Reshaping a minibinder for RNA 2',3'-cyclic phosphodiesterase

The binder covers a surface of strands and neighbouring loops on RNA 2',3'-cyclic phosphodiesterase from Eubacteriales, where aromatic side chains lie among charged ones. Nothing here is measured in a lab: the structures are predictions, and each effect is judged from the computed interface.

Target sequence: MQNLRLFIAIDVPDSLKNSLTELQRTIFADSSVKLVEQQNLHLTLKFLGETPGDKCPDIVQAMQQTVIGCPPFQLRLHGLGIFPTRGNPKVVWVGIGGARGKLITLQQNLEQNLAGFGFPVEGRKYSPHLTLGRLREPLNLNQLQTNIGRYREQEFGAWQVSAIKLMQSTLTKAGPIYKVLATIPLG

Starting binder, 67 residues: RELEYDGFEDELREFFRSVKDPKDYTFSNFVKFLEEKGYDFDDMEYSFLQEWMFENLEEIAEDVYSE

Predicted starting complex, target first:
Amino acid sequence: MQNLRLFIAIDVPDSLKNSLTELQRTIFADSSVKLVEQQNLHLTLKFLGETPGDKCPDIVQAMQQTVIGCPPFQLRLHGLGIFPTRGNPKVVWVGIGGARGKLITLQQNLEQNLAGFGFPVEGRKYSPHLTLGRLREPLNLNQLQTNIGRYREQEFGAWQVSAIKLMQSTLTKAGPIYKVLATIPLG
Amino acid sequence: RELEYDGFEDELREFFRSVKDPKDYTFSNFVKFLEEKGYDFDDMEYSFLQEWMFENLEEIAEDVYSE
């Protein structure tokens, strides 16, 4: 069984992906940016990394345990940020609001359930975000900071989280291709 | 020593050159490597570093091994 490059994520609906793609065009016009492609826009819960494919049933079981007693909840796309905030920015991201506490609890439960199957718990706090693009360089910092300031408090939409997904990533010259291996509905 | 994002790619290439066994190309080992160089990470920095490594690991490894 080959190793698979895996992560667990929450989908963003197509209507919000369309809005995010328009935002990307607005803030990154004619810039040297590796944009996250529309089909790849997502909210990551956990990176599993290189994982033997025969571990997928255990991962799915941990995901199934995680969603027990967790009804669907609403999240919001809110605000625009950069990383790092000092020096040359390399990542532009959208913040996550709404039932953020429920999201963090869900992620913590996922960590604990995966630990029962041998997947290490992260030692750092989960910091939810949605990556829009990665800046190459050099960058026109003044224009980027103007755009960040304009959208710092902007609402980009809300949606109901109704499932978590096990995703496989395959790297290509054109960027990553994501494949859904399992969809686990919230209870 | 604060993390400057410009150093991520250079640091990851140095990490790959310093590690002889591919089984040691792990995020945990990369963080340890950076901490030995004096980097200190907050939770946000850690999160973006993990995401960045996940997305760039294979491409940078290929570049290093093609040298």

The binder's third helix supplies most of the starting contacts. Each mutant is made from, and compared with, the working design, meaning the best so far. Substitutions are always in the binder.

1. Phe41→Asp + Phe54→Gln is predicted to be harmful. Loop residue Phe41 makes a backbone hydrogen bond with target Arg124, while Phe54, on the third helix, nestles among target Arg5, Leu6, Phe7, Phe47, Gly49 and Ser169. The mutant cannot be placed reliably, plausibly because glutamine fills this largely nonpolar site poorly, though either substitution could be responsible.

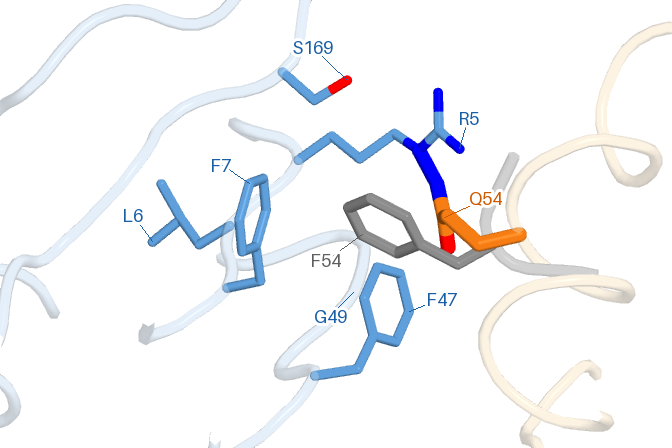
Phe54→Gln, with the old side chain gray, the new one orange, and target residues including Arg5, Phe7 and Phe47 blue. Throughout, dashed lines are the polar contacts of just the one model drawn; a bond that most other predictions lack is treated as absent in the text.

2. Asp6→Tyr + Phe8→Arg is predicted to be helpful and becomes the working design. Loop residue Asp6 gives up a hydrogen bond to target Asn88 and a salt bridge to target Lys90, and tyrosine instead lies against that lysine, perhaps suiting its hydrocarbon stem. Phe8 only grazes target Phe83, and the arginine replacing it finds no lasting partner.

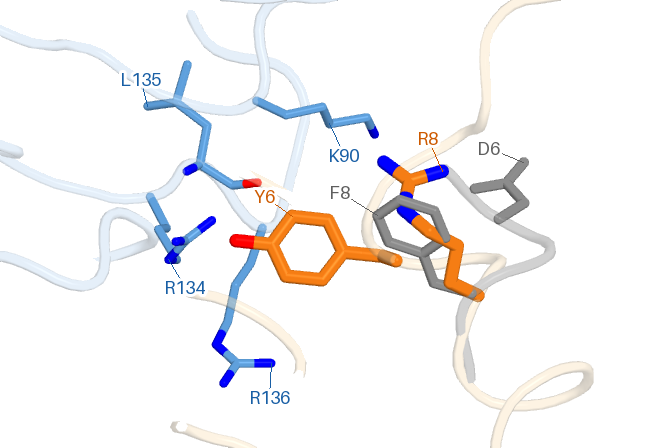
Asp6→Tyr + Phe8→Arg near target Lys90, Arg134 and Arg136, with the old binder overlaid on the new pose.

3. Glu45→Val + Gln50→Met is predicted to be very harmful. On the third helix, Glu45 rests against target Phe83, and Gln50 touches target Phe47 while hydrogen-bonding to target Glu122. The mutant's placement is uncertain, but methionine cannot replace that bond and valine favors helices less, so both may contribute.

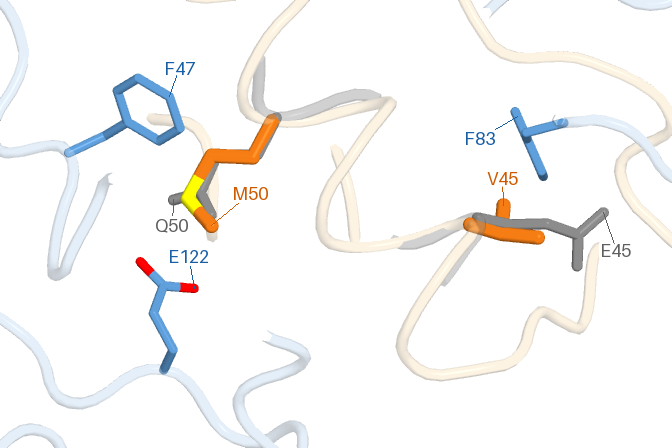
Glu45→Val + Gln50→Met with target Phe47, Phe83 and Glu122.

4. For Phe54→Tyr + Glu55→Gln, the predicted effect is harmful. Tyrosine adds a hydroxyl that may crowd the site around target Phe7 and Phe47, and glutamine removes the charge that pairs with target Arg134. No dependable arrangement emerges to confirm either explanation.

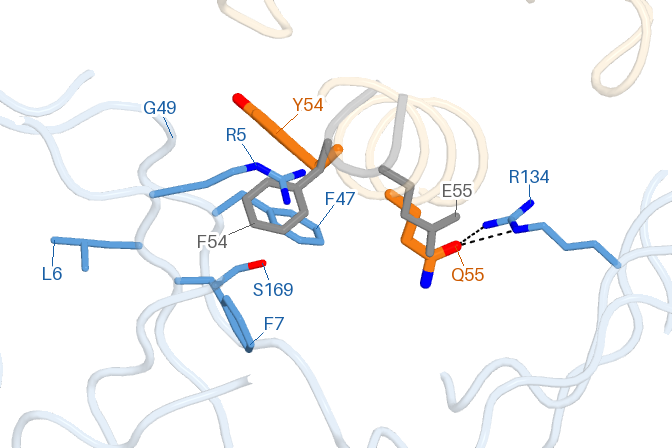
Phe54→Tyr + Glu55→Gln with target Arg5, Phe7, Phe47 and Arg134.

5. Glu51→His + Phe54→Lys is predicted to be very harmful. Glu51, on the third helix, touches target Phe47, hydrogen-bonds to target Thr131 and pairs with target Arg134. Removing this acid while putting a positive charge near target Arg5 probably mismatches both sites, and the mutant finds no convincing fit.

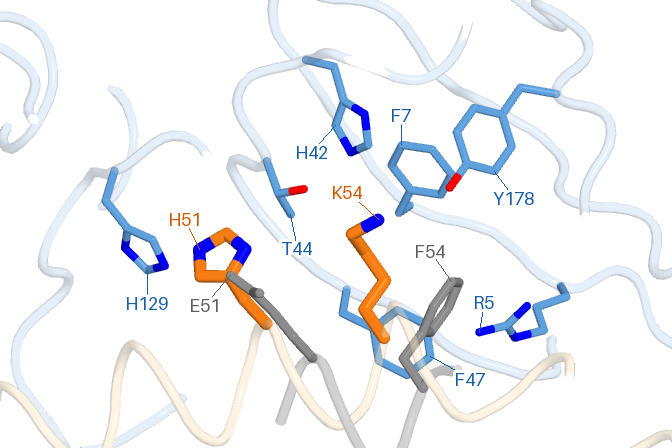
Glu51→His + Phe54→Lys with target Arg5, Phe7, Phe47 and His129.

6. A harmful effect is predicted for Tyr5→His + Phe54→Tyr. In the working design, loop residue Tyr5 merely brushes target Lys90, so suspicion falls on the well-surrounded Phe54. The mutant's position is unresolved, however, and tyrosine at 54 again comes with a second substitution.

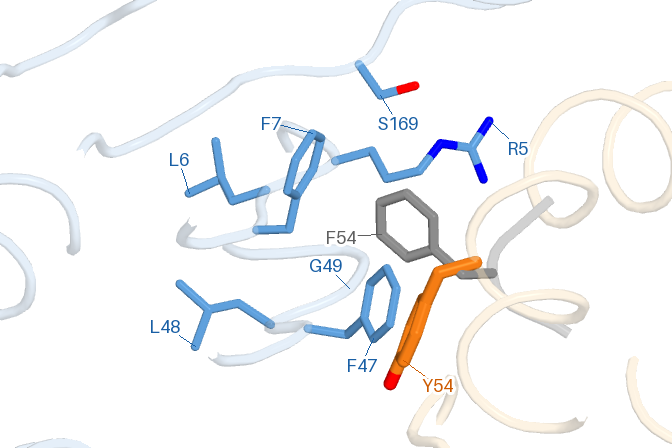
Phe54→Tyr among target Arg5, Phe7, Phe47 and Ser169.

7. Glu2→Lys + Gln50→Pro is predicted to be very harmful. Loop residue Glu2 has no regular target partner. Proline removes the amide that reaches target Glu122 and probably distorts the third helix, which could explain why the mutant has no clear placement.

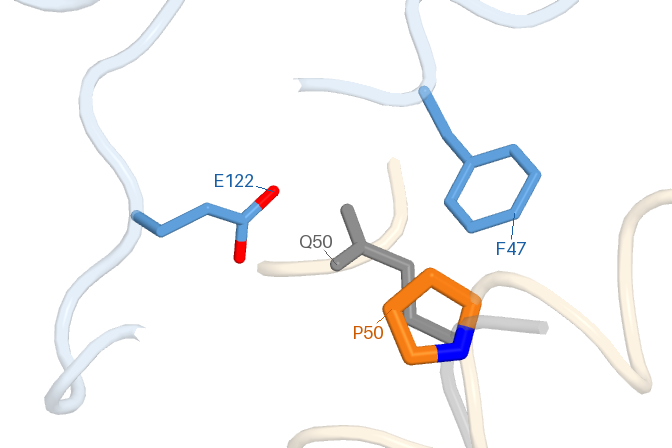
Gln50→Pro beside target Phe47 and Glu122.

8. Asp43→Leu + Glu55→Val comes out as harmful in the prediction. Both acids sit on the third helix, Asp43 against target Lys125 and Glu55 paired with target Arg134. Nonpolar replacements presumably suit these basic neighbours less well, although the modelled complex is too uncertain to show it.

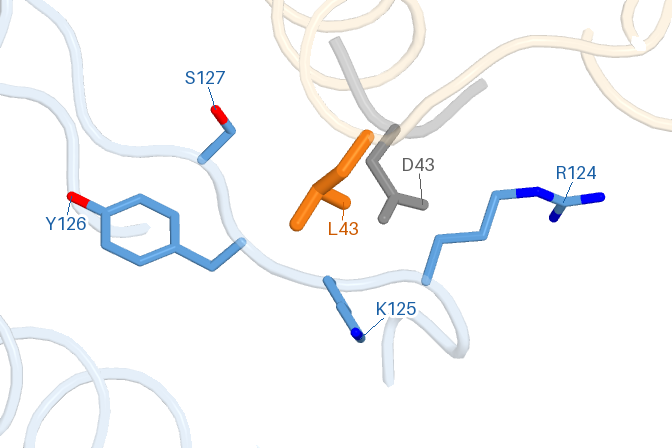
Asp43→Leu with target Arg124, Lys125, Tyr126 and Ser127.

9. Phe41→Tyr + Glu51→Asp is predicted to be harmful. Tyrosine could in principle keep the backbone bond to target Arg124, whereas aspartate retains the charge but may fall short of target Thr131 and Arg134. Without a trustworthy structure, the importance of reach remains an inference.

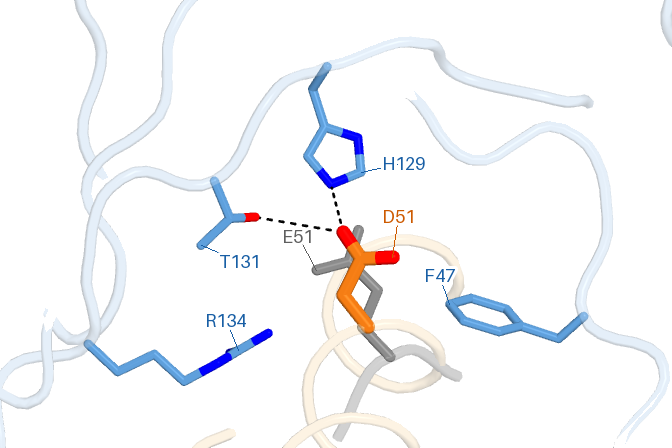
Glu51→Asp with target Phe47, His129, Thr131 and Arg134.

10. With Phe27→Met + Glu45→Asp, the predicted effect is very harmful. Phe27, on the second helix, only skims target Glu122, and Glu45 leans on target Phe83. These modest contacts do not explain why the mutant loses a definite position; a destabilized binder fold is one possibility.

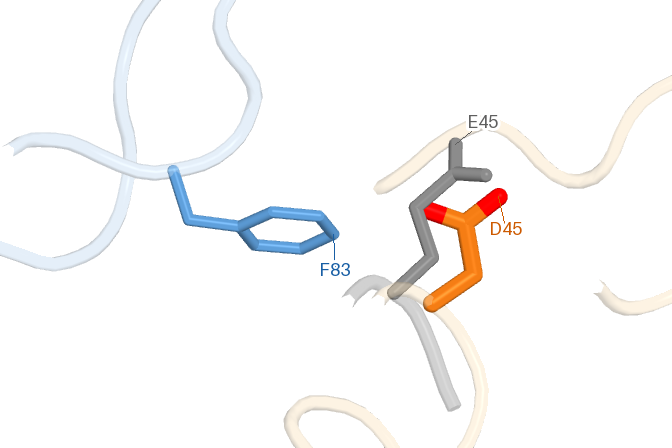
Glu45→Asp beside target Phe83.

11. Tyr5→Phe + Asp43→Phe is predicted to be harmful. The first substitution removes a hydroxyl near target Lys90, and the second puts a bulky ring where an acid meets target Lys125. The fit is uncertain, but as with leucine, losing the negative charge at 43 may matter.

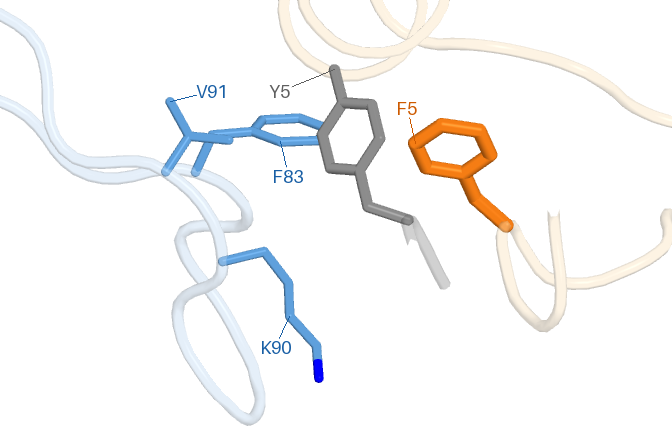
Tyr5→Phe near target Phe83, Lys90 and Val91, with the mutant overlaid on the earlier design's pose.

12. A helpful effect is predicted for Ser28→His + Gln50→Asn, and both join the working design. Ser28, on the second helix, has no consistent contact, but histidine reaches target Pro120 and hydrogen-bonds to target Glu122. Asn50 keeps glutamine's contacts with target Phe47 and Glu122, and binder Tyr46 gains a hydrogen bond to the backbone of target Gly123. Fuller engagement of this target loop probably explains the gain.

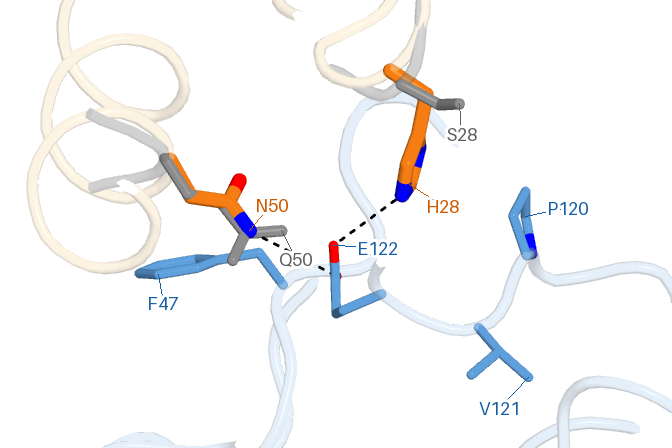
Ser28→His + Gln50→Asn with target Phe47, Pro120 and Glu122.

13. Leu57→Met + Glu58→Arg is predicted to be very helpful and is carried forward. On the third helix, Leu57 has no steady partner, and Glu58 sits near the like-charged target Glu50. Now Met57 rests against that glutamate, while Arg58 forms a salt bridge with it and hydrogen-bonds to the backbone of target Asn3. Turning repulsion into attraction seems to outweigh placing Arg58 against the positive target Arg5. Elsewhere, binder Asp40 pairs with target Arg124, binder Met44 shifts from target Ser127 and His129 to Phe83, and binder Asn50 loses its bond to target Glu122.

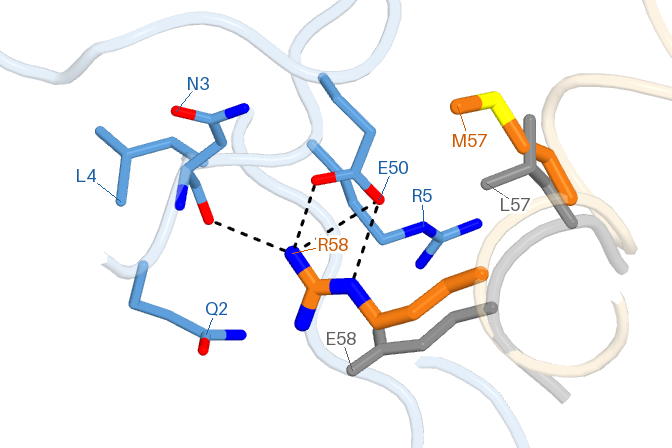
Leu57→Met + Glu58→Arg with target Asn3, Arg5 and Glu50.

14. Glu4→Gln + Asn50→Thr is predicted to be very harmful. Loop position 4 goes from no regular contact to brushing target Lys90, while threonine keeps little of asparagine's contact with target Phe47. Binder Phe27 now meets target Phe47 and Gly49, but binder Tyr46 loses target Gly123 and binder Met57 loses target Glu50. The branched threonine may alter how the helix sits.

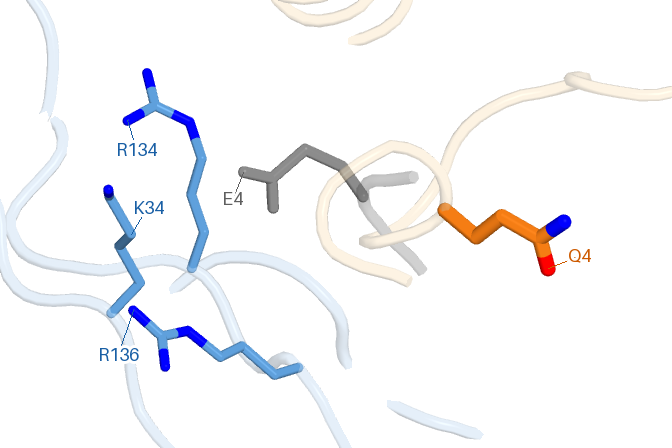
Glu4→Gln with target Lys34, Arg134 and Arg136.

15. The prediction for Phe41→Tyr + Met44→Leu is a harmful effect. Tyr41 keeps the backbone bond to target Arg124 but no longer lies against it, and binder Glu35 loses its salt bridge to that arginine. On the third helix, Met44 spans target Phe83 and Trp93, whereas leucine meets only Trp93, perhaps for lack of reach.

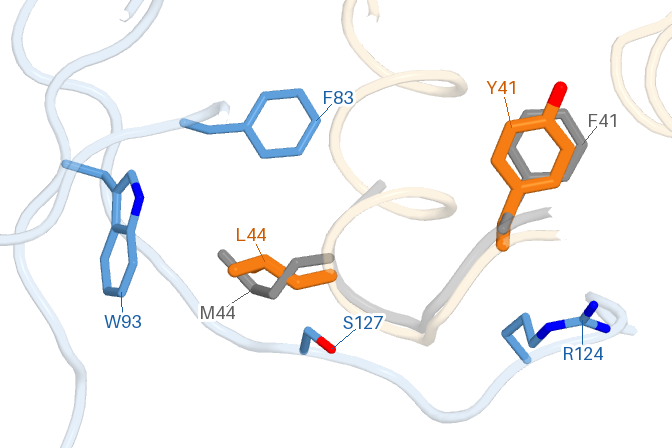
Phe41→Tyr + Met44→Leu with target Phe83, Trp93 and Arg124.

16. Glu2→Lys + Glu51→Ile is predicted to be very harmful. Position 2 still has no lasting contact. Isoleucine stays against target Phe47 but forfeits the hydrogen bonds to target His129 and Thr131 and the salt bridge to target Arg134, probably the main cost. Contacts with target Gly123, Arg124 and Lys125 also thin out, although binder Arg58 settles against target Glu50.

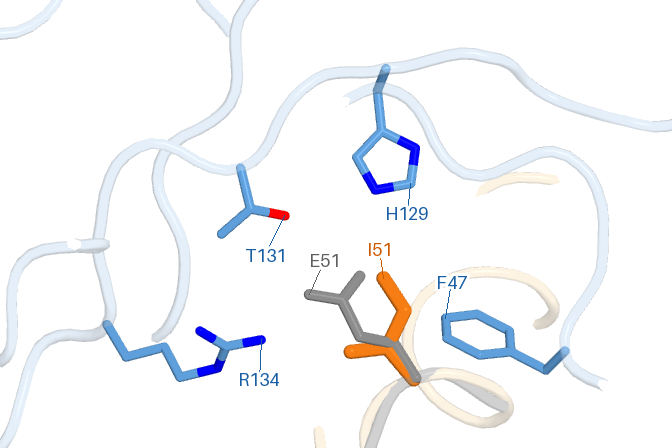
Glu51→Ile with target Phe47, His129, Thr131 and Arg134.

17. Asp40→Gly + Phe54→Gln is predicted to be very harmful. Glycine removes a loop salt bridge to target Arg124, and glutamine takes away the ring beside target Phe7 and Phe47. No reliable complex emerges, and both losses may contribute.

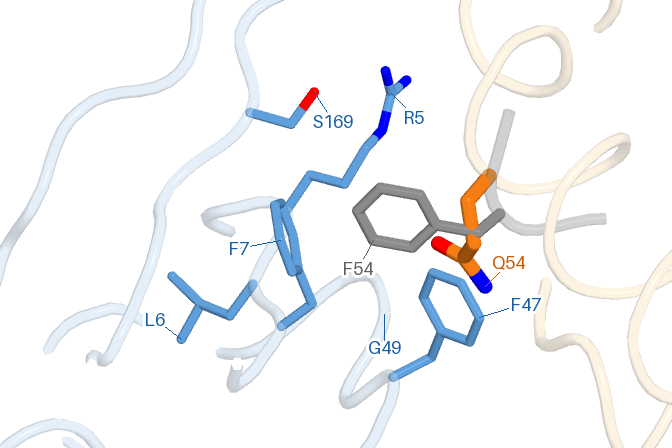
Phe54→Gln among target Arg5, Leu6, Phe7 and Phe47.

The best design overall is mutant 13, predicted to be far better than the start. It carries Asp6→Tyr + Phe8→Arg + Ser28→His + Gln50→Asn + Leu57→Met + Glu58→Arg, and its interface is modelled with confidence.

Final sequence: RELEYYGREDELREFFRSVKDPKDYTFHNFVKFLEEKGYDFDDMEYSFLNEWMFENMREIAEDVYSE

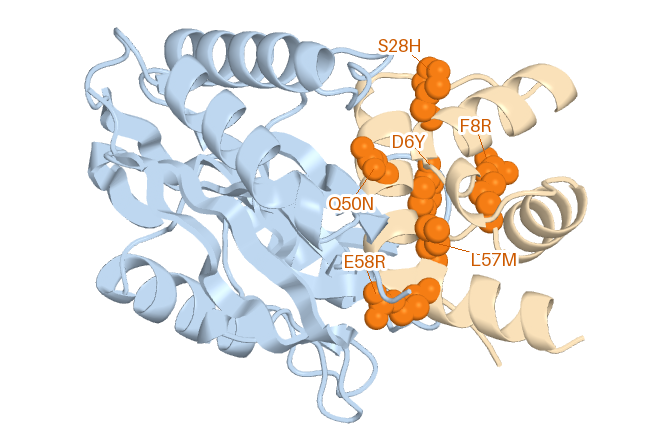
The whole final complex, with the target pale blue, the binder pale orange, and side chains that differ from the start as orange spheres.

The predictions favor a third helix that combines nonpolar contact with well-placed charges. Binder Phe54 fills the site around target Phe7 and Phe47, while binder Met44 and Phe48 cover target Phe83 and Trp93. Glutamates at 51 and 55 pair with target Arg134, an amide at 50 lies on target Phe47, and methionine at 57 with arginine at 58 suits target Glu50. Binder His28, Glu35, Asp40, Phe41, Asp43 and Tyr46 hold the target loop from Pro120 to Lys125, and binder Tyr6 rests on target Phe83 and Lys90.

Because substitutions come in pairs, individual preferences are inferred. With that caution, the predictions argue against replacing binder Phe54, even with tyrosine, shortening or neutralizing binder Glu51, removing acids beside the target's basic residues, and placing an acid next to target Glu50.